# Reading a minibinder's interface with a putative monodehydroascorbate reductase

The target is a putative monodehydroascorbate reductase (NADH) from Fabaceae.

Target sequence: MEGQEYLKKSKVIKIDSKKSWEHYISYATNQSYPVVVHFSAFWCVPSIQMNPFFQELASNYQDVLFLTLDVDEVKEIASKMEIKAIPTFLFLNGGTLVDKIVGANPDEIRKRVDHFIQSTPS

Starting binder, the first template: MTIAELKRLLRIFRNSIKRGKRKNVFPPLEALPLLFEWAEQQRGEFIKAGREGADAKEVAELYEQFVELFKEYLANILAKGAQDAAEANQ

Computed backbone of the complex, before any changes:
């Protein structure tokens, strides 16, 4: 599947539609695949500042699916996931929300990714 | 942060304000507490850069630019919030 080959290349996947969101979340749920989602917006400097950091994470944790989306492009998803502040990072395991970090704190996010991977060794 | 990373932050900040003015879109007033927390975190990064050997005068000049950009960002956030409140009352 092209999605799995894309993951091997250590890339952050941009979600620009509800259909794309459902595709990747369904894939991750069926495979019990760890997911980290960055909720961002173009008008929010702290969230834009996090983009290079999130790319670095994707390069370093190749067994995790990293998604990013702009809350103004996919408002229904942001509303459904109850995103109240930007940036917000959601941690999903097998489709289930297991952690949530609000704010632009790279050190805290990296620690949580490390913990997340140790807690989900597949 | 390194000096190069601090300079990139300033470039991102300037460009975001410029784009926000063009599109008339800025963070909502409800985001202000997180923005002030973020700004304090960035102040810590400027201090850390000086402690890690970056040129103190250059760090101070970059921080002054950061403060000016934050003031401009805040002014635009407040102006947009006032505009939105006025339009909601019509």
């Amino acid at each position: 599947m092209e999605g799995q080959e894309y993951l091997k290349k250590s890339k952050v996947i941009k979600i620009d539609s509800k259909k794309s969101w459902e595709h990747y979340i369904s894939y991750a749920t069926n495979q019990s695949y760890p997911v980290v989602v960055h909720f961002s917006a173009f008008w929010c400097v702290p969230s834009i500042q996090m983009n290079p950091f999130f790319q670095e994470l994707a390069s370093n944790y190749q067994d995790v699916l990293f998604l990013t989306l702009d809350v103004d492009e996919v408002k229904e998803i942001a509303s459904k996931m109850e995103i109240k502040a930007i940036p917000t990072f959601l941690f999903l395991n097998g489709g289930t929300l297991v952690d949530k970090i609000v704010g632009a704190n790279p050190d805290e996010i990296r620690k949580r990714v490390d913990h997340f991977i140790q807690s989900t060794p597949s | 942060m390194t000096i190069a990373e601090l300079k990139r932050l300033l470039r991102i900040f300037r460009n975001s304000i410029k784009r926000g003015k063009r599109k008339n879109v800025f963070p909502p007033l409800e985001a202000l507490p997180l923005l002030f927390e973020w700004a304090e975190q960035q102040r810590g990064e400027f201090i850390k850069a000086g402690r890690e050997g970056a040129d103190a005068k250059e760090v101070a000049e970059l921080y002054e630019q950061f403060v000016e950009l934050f003031k401009e960002y805040l002014a635009n956030i407040l102006a947009k919030g006032a505009q939105d409140a006025a339009e909601a009352n019509q």

Every structure and outcome below is a computer prediction, unconfirmed by experiment.

## The first two helices and their connecting loop

Candidate 1 makes two replacements, F13M and P27V. Binder F13 rests on target V45, and P27, in the loop, on target W43. Is predicted binding stronger or weaker?

Result: Much weaker. No reliable bound arrangement emerges. Losing either the aromatic ring or proline's rigidity could be responsible, and this pair cannot separate them.

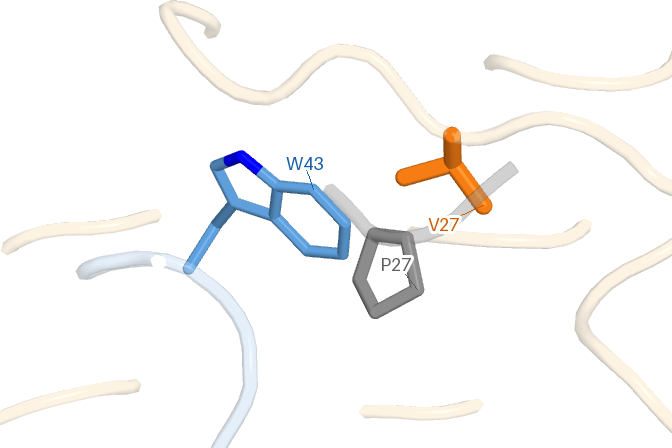
P27V is overlaid on the template's pose near target W43, with the old side chain gray, the new one orange and target residues blue. Throughout, dashed lines are the polar contacts of just the one model drawn; the text counts only contacts that most of the models share.

Candidate 2 makes A39Y in helix 2, where the alanine has no consistent contact with the target. Does it improve predicted binding?

Result: Yes, and this becomes the template. The tyrosine makes no consistent contact either, and binder V25 loses its contact with target F42, so the contacts do not explain the gain.

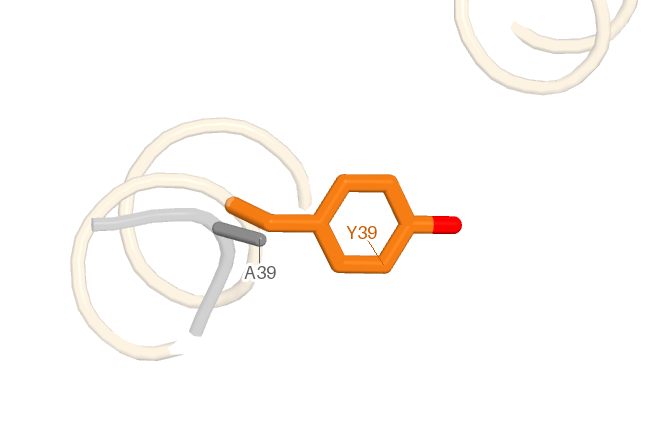
A39Y is shown with no target residue near enough to draw.

Candidate 3 makes S16W in helix 1, where the serine hydrogen-bonds to the backbone of target F42. What is your verdict on modelled binding: tighter, looser or the same?

Result: Far looser. The binder cannot be placed with confidence. Tryptophan is probably too bulky for a site so near the target's backbone.

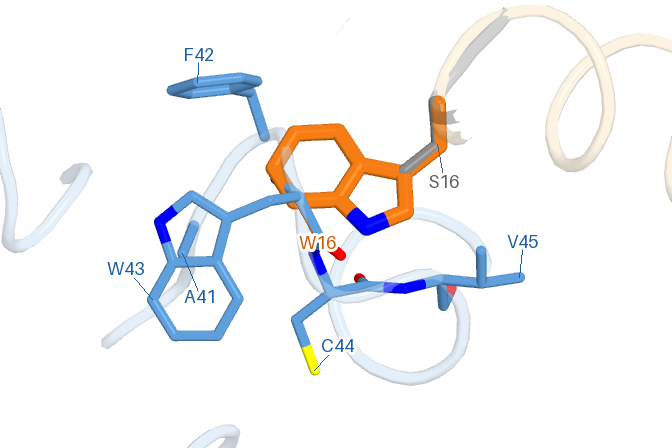
S16W is overlaid on the template's pose beside target F42, W43 and V45.

Candidate 4 makes I12M, replacing a helix 1 residue that lies against target I48. Does this hurt or help predicted binding?

Result: It hurts. Methionine keeps that contact and also reaches target P52, but its flexible chain may fit less snugly than branched isoleucine. Touching more residues need not mean packing better.

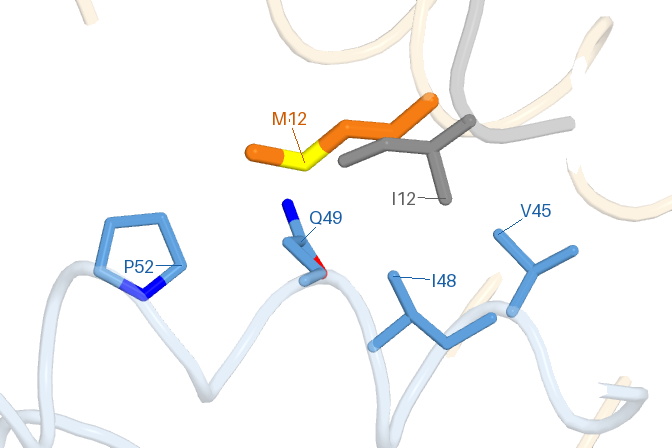
I12M is shown with target V45, I48, Q49 and P52.

Candidate 5 makes A31Q in helix 2, at an alanine with no lasting target contact. Is binding expected to be stronger or weaker?

Result: Much stronger, and A31Q joins A39Y in the template. Glutamine packs against target A85 and I86 and hydrogen-bonds to the I86 backbone, while binder V25 regains target F42. The longer side chain likely spans a gap, bringing its amide to a backbone partner that alanine cannot use.

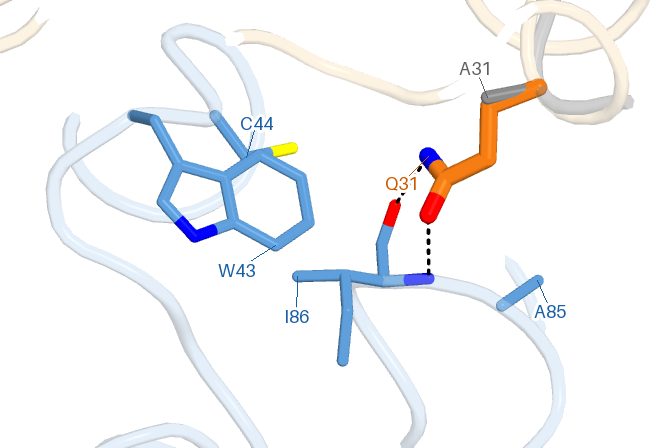
A31Q is shown with target W43, C44, A85 and I86.

## Along the target helix at V45, P46 and Q49

Candidate 6 makes Y73W in helix 3. The tyrosine leans on target V45 and hydrogen-bonds to the backbone of target W43 and V45. Does the replacement improve computed binding?

Result: No, it makes it far worse, leaving no dependable pose. Tryptophan is larger and lacks the hydroxyl, so it probably cannot reproduce those backbone bonds.

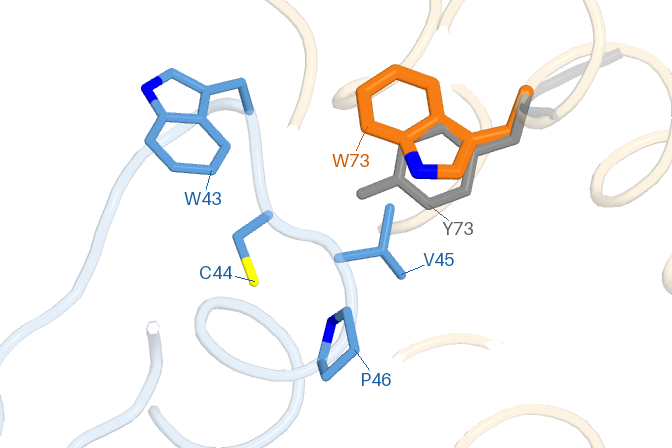
Y73W is overlaid on the template's pose beside target W43, C44, V45 and P46.

Candidate 7 makes L35M in helix 2, where the leucine sits against target P46. Is predicted binding tighter, looser or the same?

Result: Far looser. Methionine still meets P46, but other contacts shift. Binder L9, V25 and Q31 lose target Q49, W43 and A85 respectively, while binder I12 gains target V45 and Q31 gains target W43. Leucine's shape against the proline ring may set how the whole binder sits.

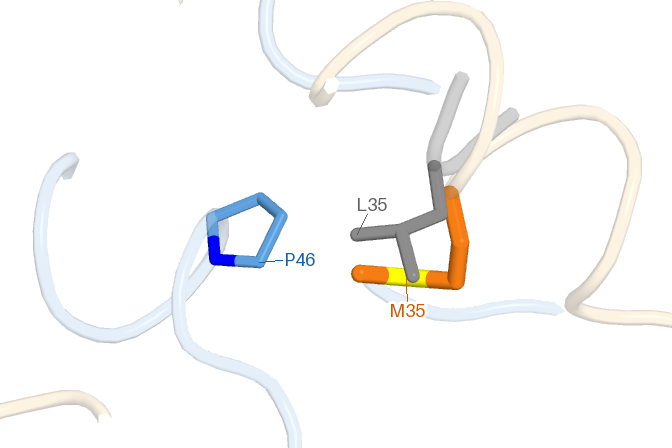
L35M is shown with target P46.

Candidate 8 makes L9F in helix 1, where the leucine packs against target Q49. Does it hurt or help modelled binding?

Result: It hurts greatly. The prediction finds no convincing complex, perhaps because the rigid ring cannot fit the space leucine occupies.

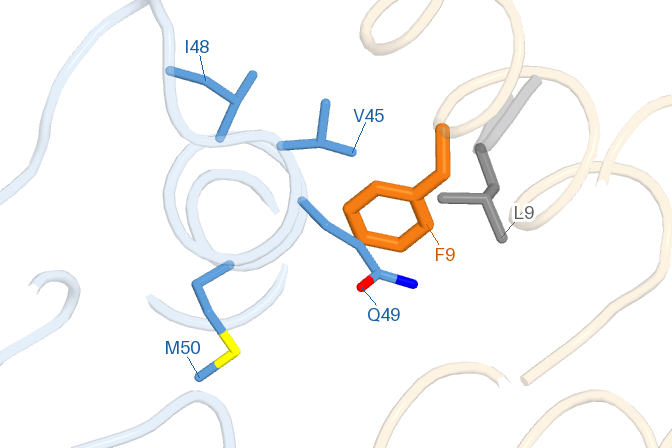
L9F is overlaid on the template's pose near target V45, I48, Q49 and M50.

## Around target F42 and W43, and across to V102

Candidate 9 combines V25K and G50A. Binder V25, in the loop, touches target F42 and W43, while binder G50, in helix 2, has no regular target partner. Is predicted binding stronger or weaker?

Result: Stronger, and both replacements enter the template. Lysine keeps the aromatic contacts and adds a salt bridge to target D72, while A50 has no regular partner either. The charge pair is a plausible cause, but alanine may also steady the helix, so neither earns sole credit.

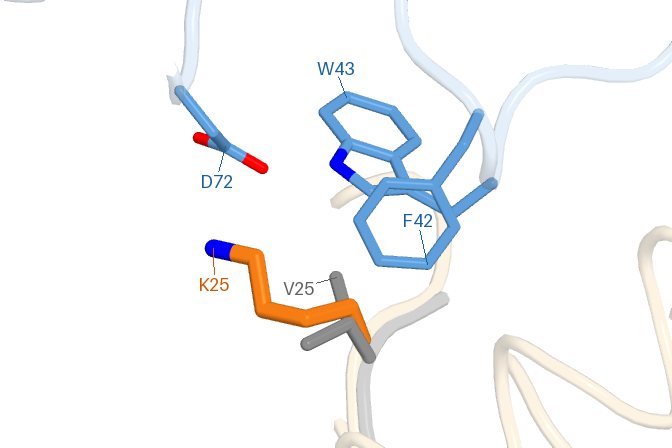
V25K is shown with target F42, W43 and D72.

Candidate 10 makes L34F in helix 2, where the leucine only grazes target A85, V102 and G103. Does it improve predicted binding?

Result: No, it makes it worse. Phenylalanine packs more fully against target A85 and V102, so the contacts alone do not account for the loss.

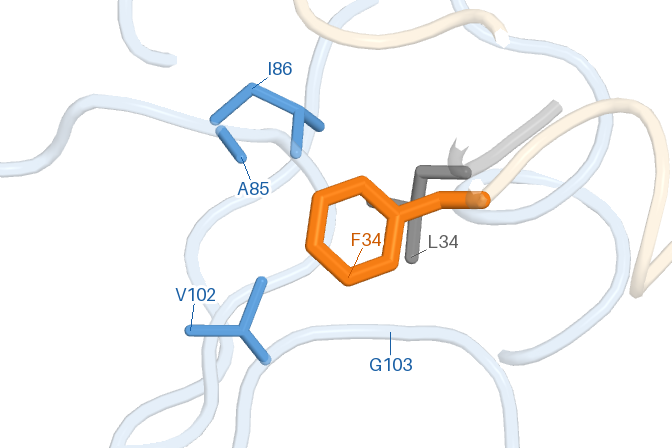
L34F is shown with target A85, I86, V102 and G103.

Candidate 11 makes R19K in helix 1, where the arginine lies against target F42. What is your verdict on computed binding: tighter, looser or the same?

Result: About the same, and the template keeps R19. Lysine also lies against F42, and binder L34 settles onto target V102. Either long, positively charged side chain seems to suit the aromatic ring.

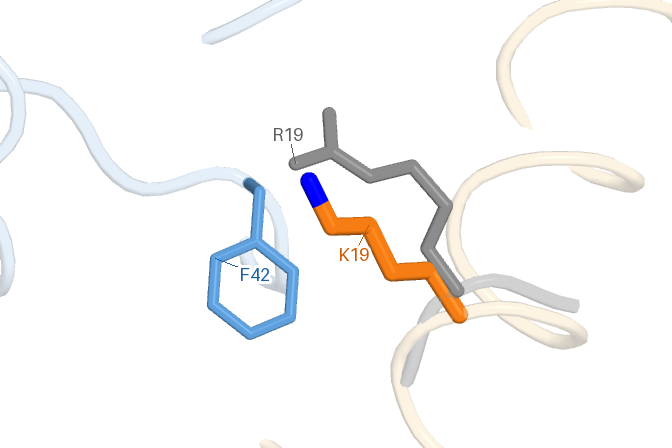
R19K is shown with target F42.

## Helix 1 and its flanking loops

Candidate 12 makes F13M alone, replacing the ring that rests on target V45. Does this hurt or help predicted binding?

Result: Neither, so F13 stays. Methionine keeps the V45 contact, and binder I12 gains one with target Q49. Another sizeable hydrophobic side chain apparently serves here. That points to P27V as the likelier problem in candidate 1, although the template has changed since then.

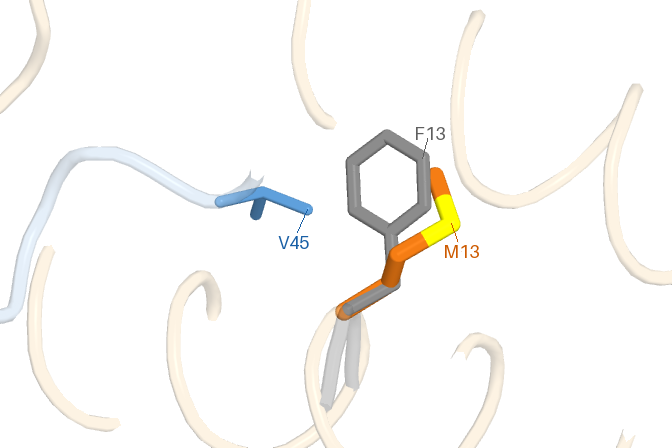
F13M is shown with target V45.

Candidate 13 makes K25M. The lysine touches target F42 and W43 and pairs with target D72. Is binding expected to be stronger or weaker?

Result: Much weaker, with no trustworthy placement of the binder. Methionine has similar length but no charge to offer D72. That is probably only part of the reason, since earlier templates dock with valine here, whose compact shape may suit the loop better than a long neutral chain.

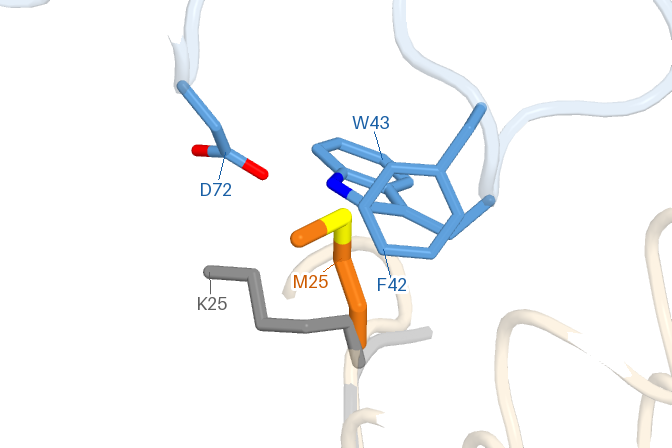
K25M is overlaid on the template's pose beside target F42, W43 and D72.

Candidate 14 makes M1Q at the binder's N-terminus, where the methionine just brushes target Q49. Does it improve modelled binding?

Result: No, it is roughly neutral, and the template keeps M1. Glutamine finds no steady partner, suggesting that this end contributes little to the interface.

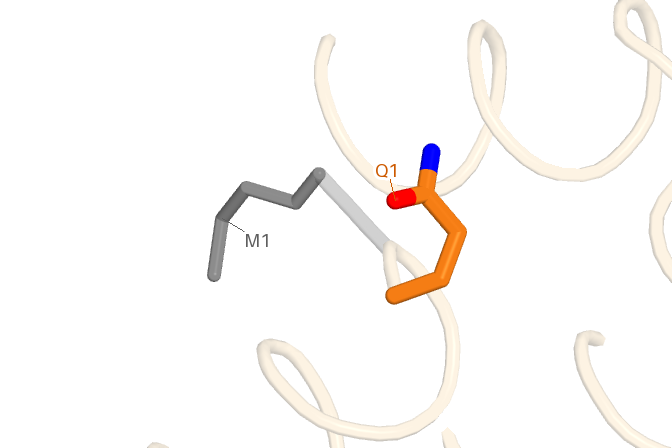
M1Q is shown with the old binder overlaid on the new pose and no target residue near enough to draw.

Candidate 15 combines L9H and K25Y. Binder L9 rests against target Q49, while K25 meets target F42, W43 and D72. Is predicted binding tighter, looser or the same?

Result: Far looser, and no clear pose remains. Tyrosine cannot form the salt bridge, and histidine puts a polar ring in leucine's place. Either or both could be to blame.

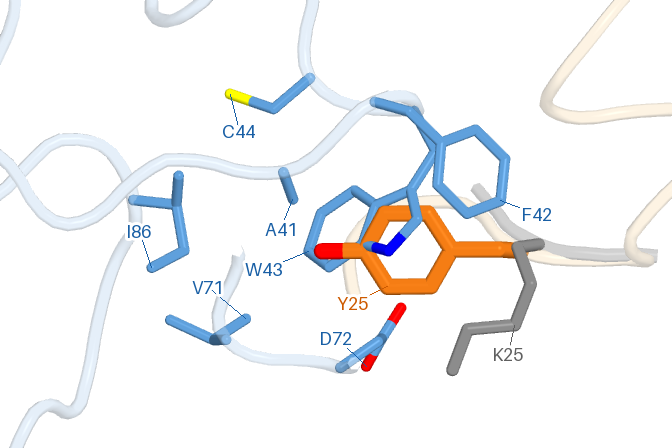
K25Y is overlaid on the template's pose among target residues including F42, W43 and D72.

Candidate 16 makes S16N, at the serine that hydrogen-bonds to the backbone of target F42. Does this hurt or help computed binding?

Result: Neither, so S16 stays. Asparagine preserves the bond and adds packing against target W43 and V45. Binder L34 gains target V102, while binder R8 loses target P52. Taken with S16W, this suggests the site accepts a small polar side chain that can bond to the backbone.

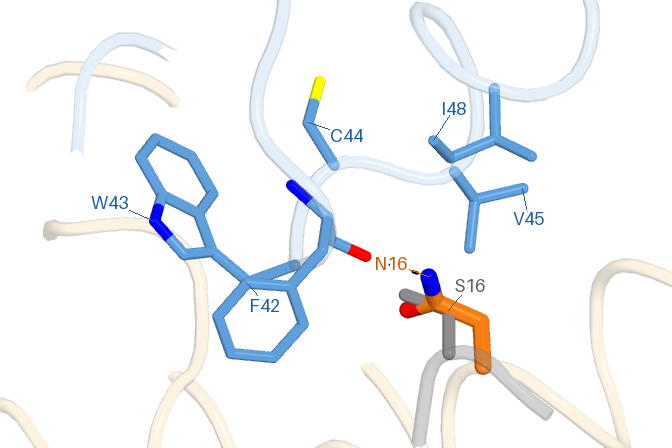
S16N is shown with target residues including F42, W43 and V45.

## Facing target Q49 and W43

Candidate 17 combines L9E and F26Y. Binder L9 packs against target Q49, and F26, in the loop, only skims target W43. Is predicted binding stronger or weaker?

Result: Weaker. E9 forms a backbone hydrogen bond with target Q49, and Y26 still only skims W43. Binder Q42 loses its hydrogen bond to target Q49, and binder R8 loses target P52. A charge in place of leucine may unsettle this patch, though F26Y could contribute.

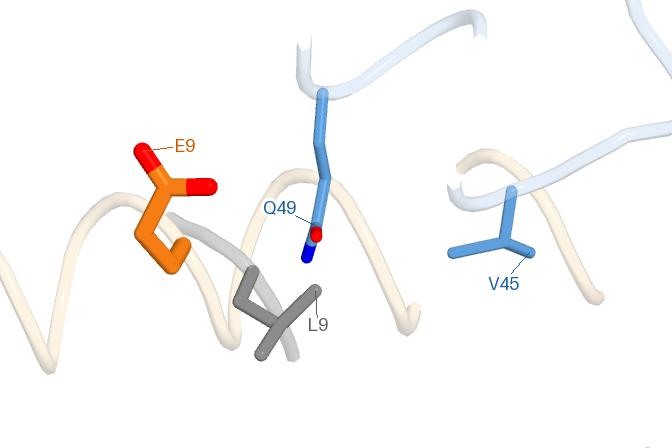
L9E is shown with target V45 and Q49.

Candidate 18 combines F26L and Y73T. Binder F26 lightly touches target W43, while Y73 packs against target V45 and bonds to the backbone of W43 and V45. Does the pair improve predicted binding?

Result: No, it makes it far worse, with no reliable complex. Threonine has a hydroxyl but is probably too short to deliver it to the target's backbone. That reading fits Y73W too, though the effect of F26L is not isolated.

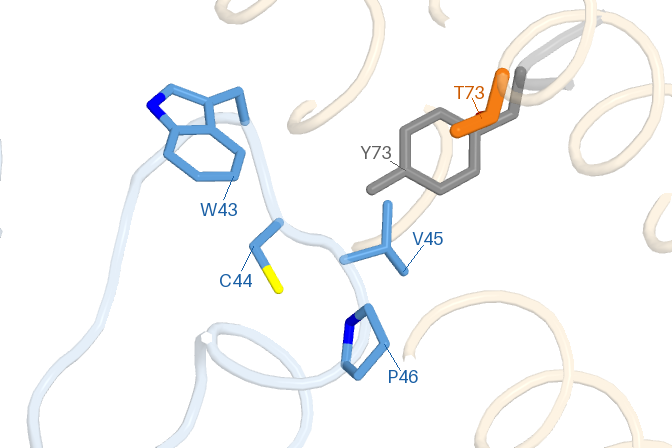
Y73T is overlaid on the template's pose beside target W43, C44, V45 and P46.

## The whole interface

The best design is candidate 9, which carries V25K, A31Q, A39Y and G50A and is predicted to bind far better than the start.

Final sequence: MTIAELKRLLRIFRNSIKRGKRKNKFPPLEQLPLLFEWYEQQRGEFIKAAREGADAKEVAELYEQFVELFKEYLANILAKGAQDAAEANQ

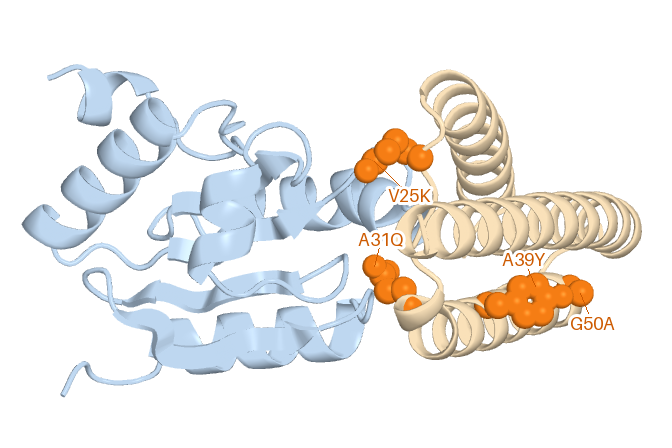
The final complex shows the target in pale blue, the binder in pale orange and the side chains that differ from the start as orange spheres.

The predictions favor a binder that covers the target's surface from F42 to Q49 and hydrogen-bonds to exposed backbone. Those bonds come from a small polar residue at binder position 16, tyrosine at 73 and glutamine at 31, which extends the interface to target I86. Around target F42 and W43, the favored binder has arginine or lysine at 19, lysine at 25 within reach of target D72, and probably proline at 27.

Along the target helix, the predictions prefer branched aliphatic side chains, with leucine at binder positions 9 and 35 and isoleucine at 12, while 13 accepts phenylalanine or methionine. Binder W38 also sits against target V45, P46 and Q49, but no candidate tests it. Tyrosine at binder position 39 is favored without any consistent target contact.

The predictions argue against aromatic rings at binder positions 9, 16 and 34, against methionine at 12, 25 and 35, and against giving up the reach and hydroxyl of tyrosine at 73.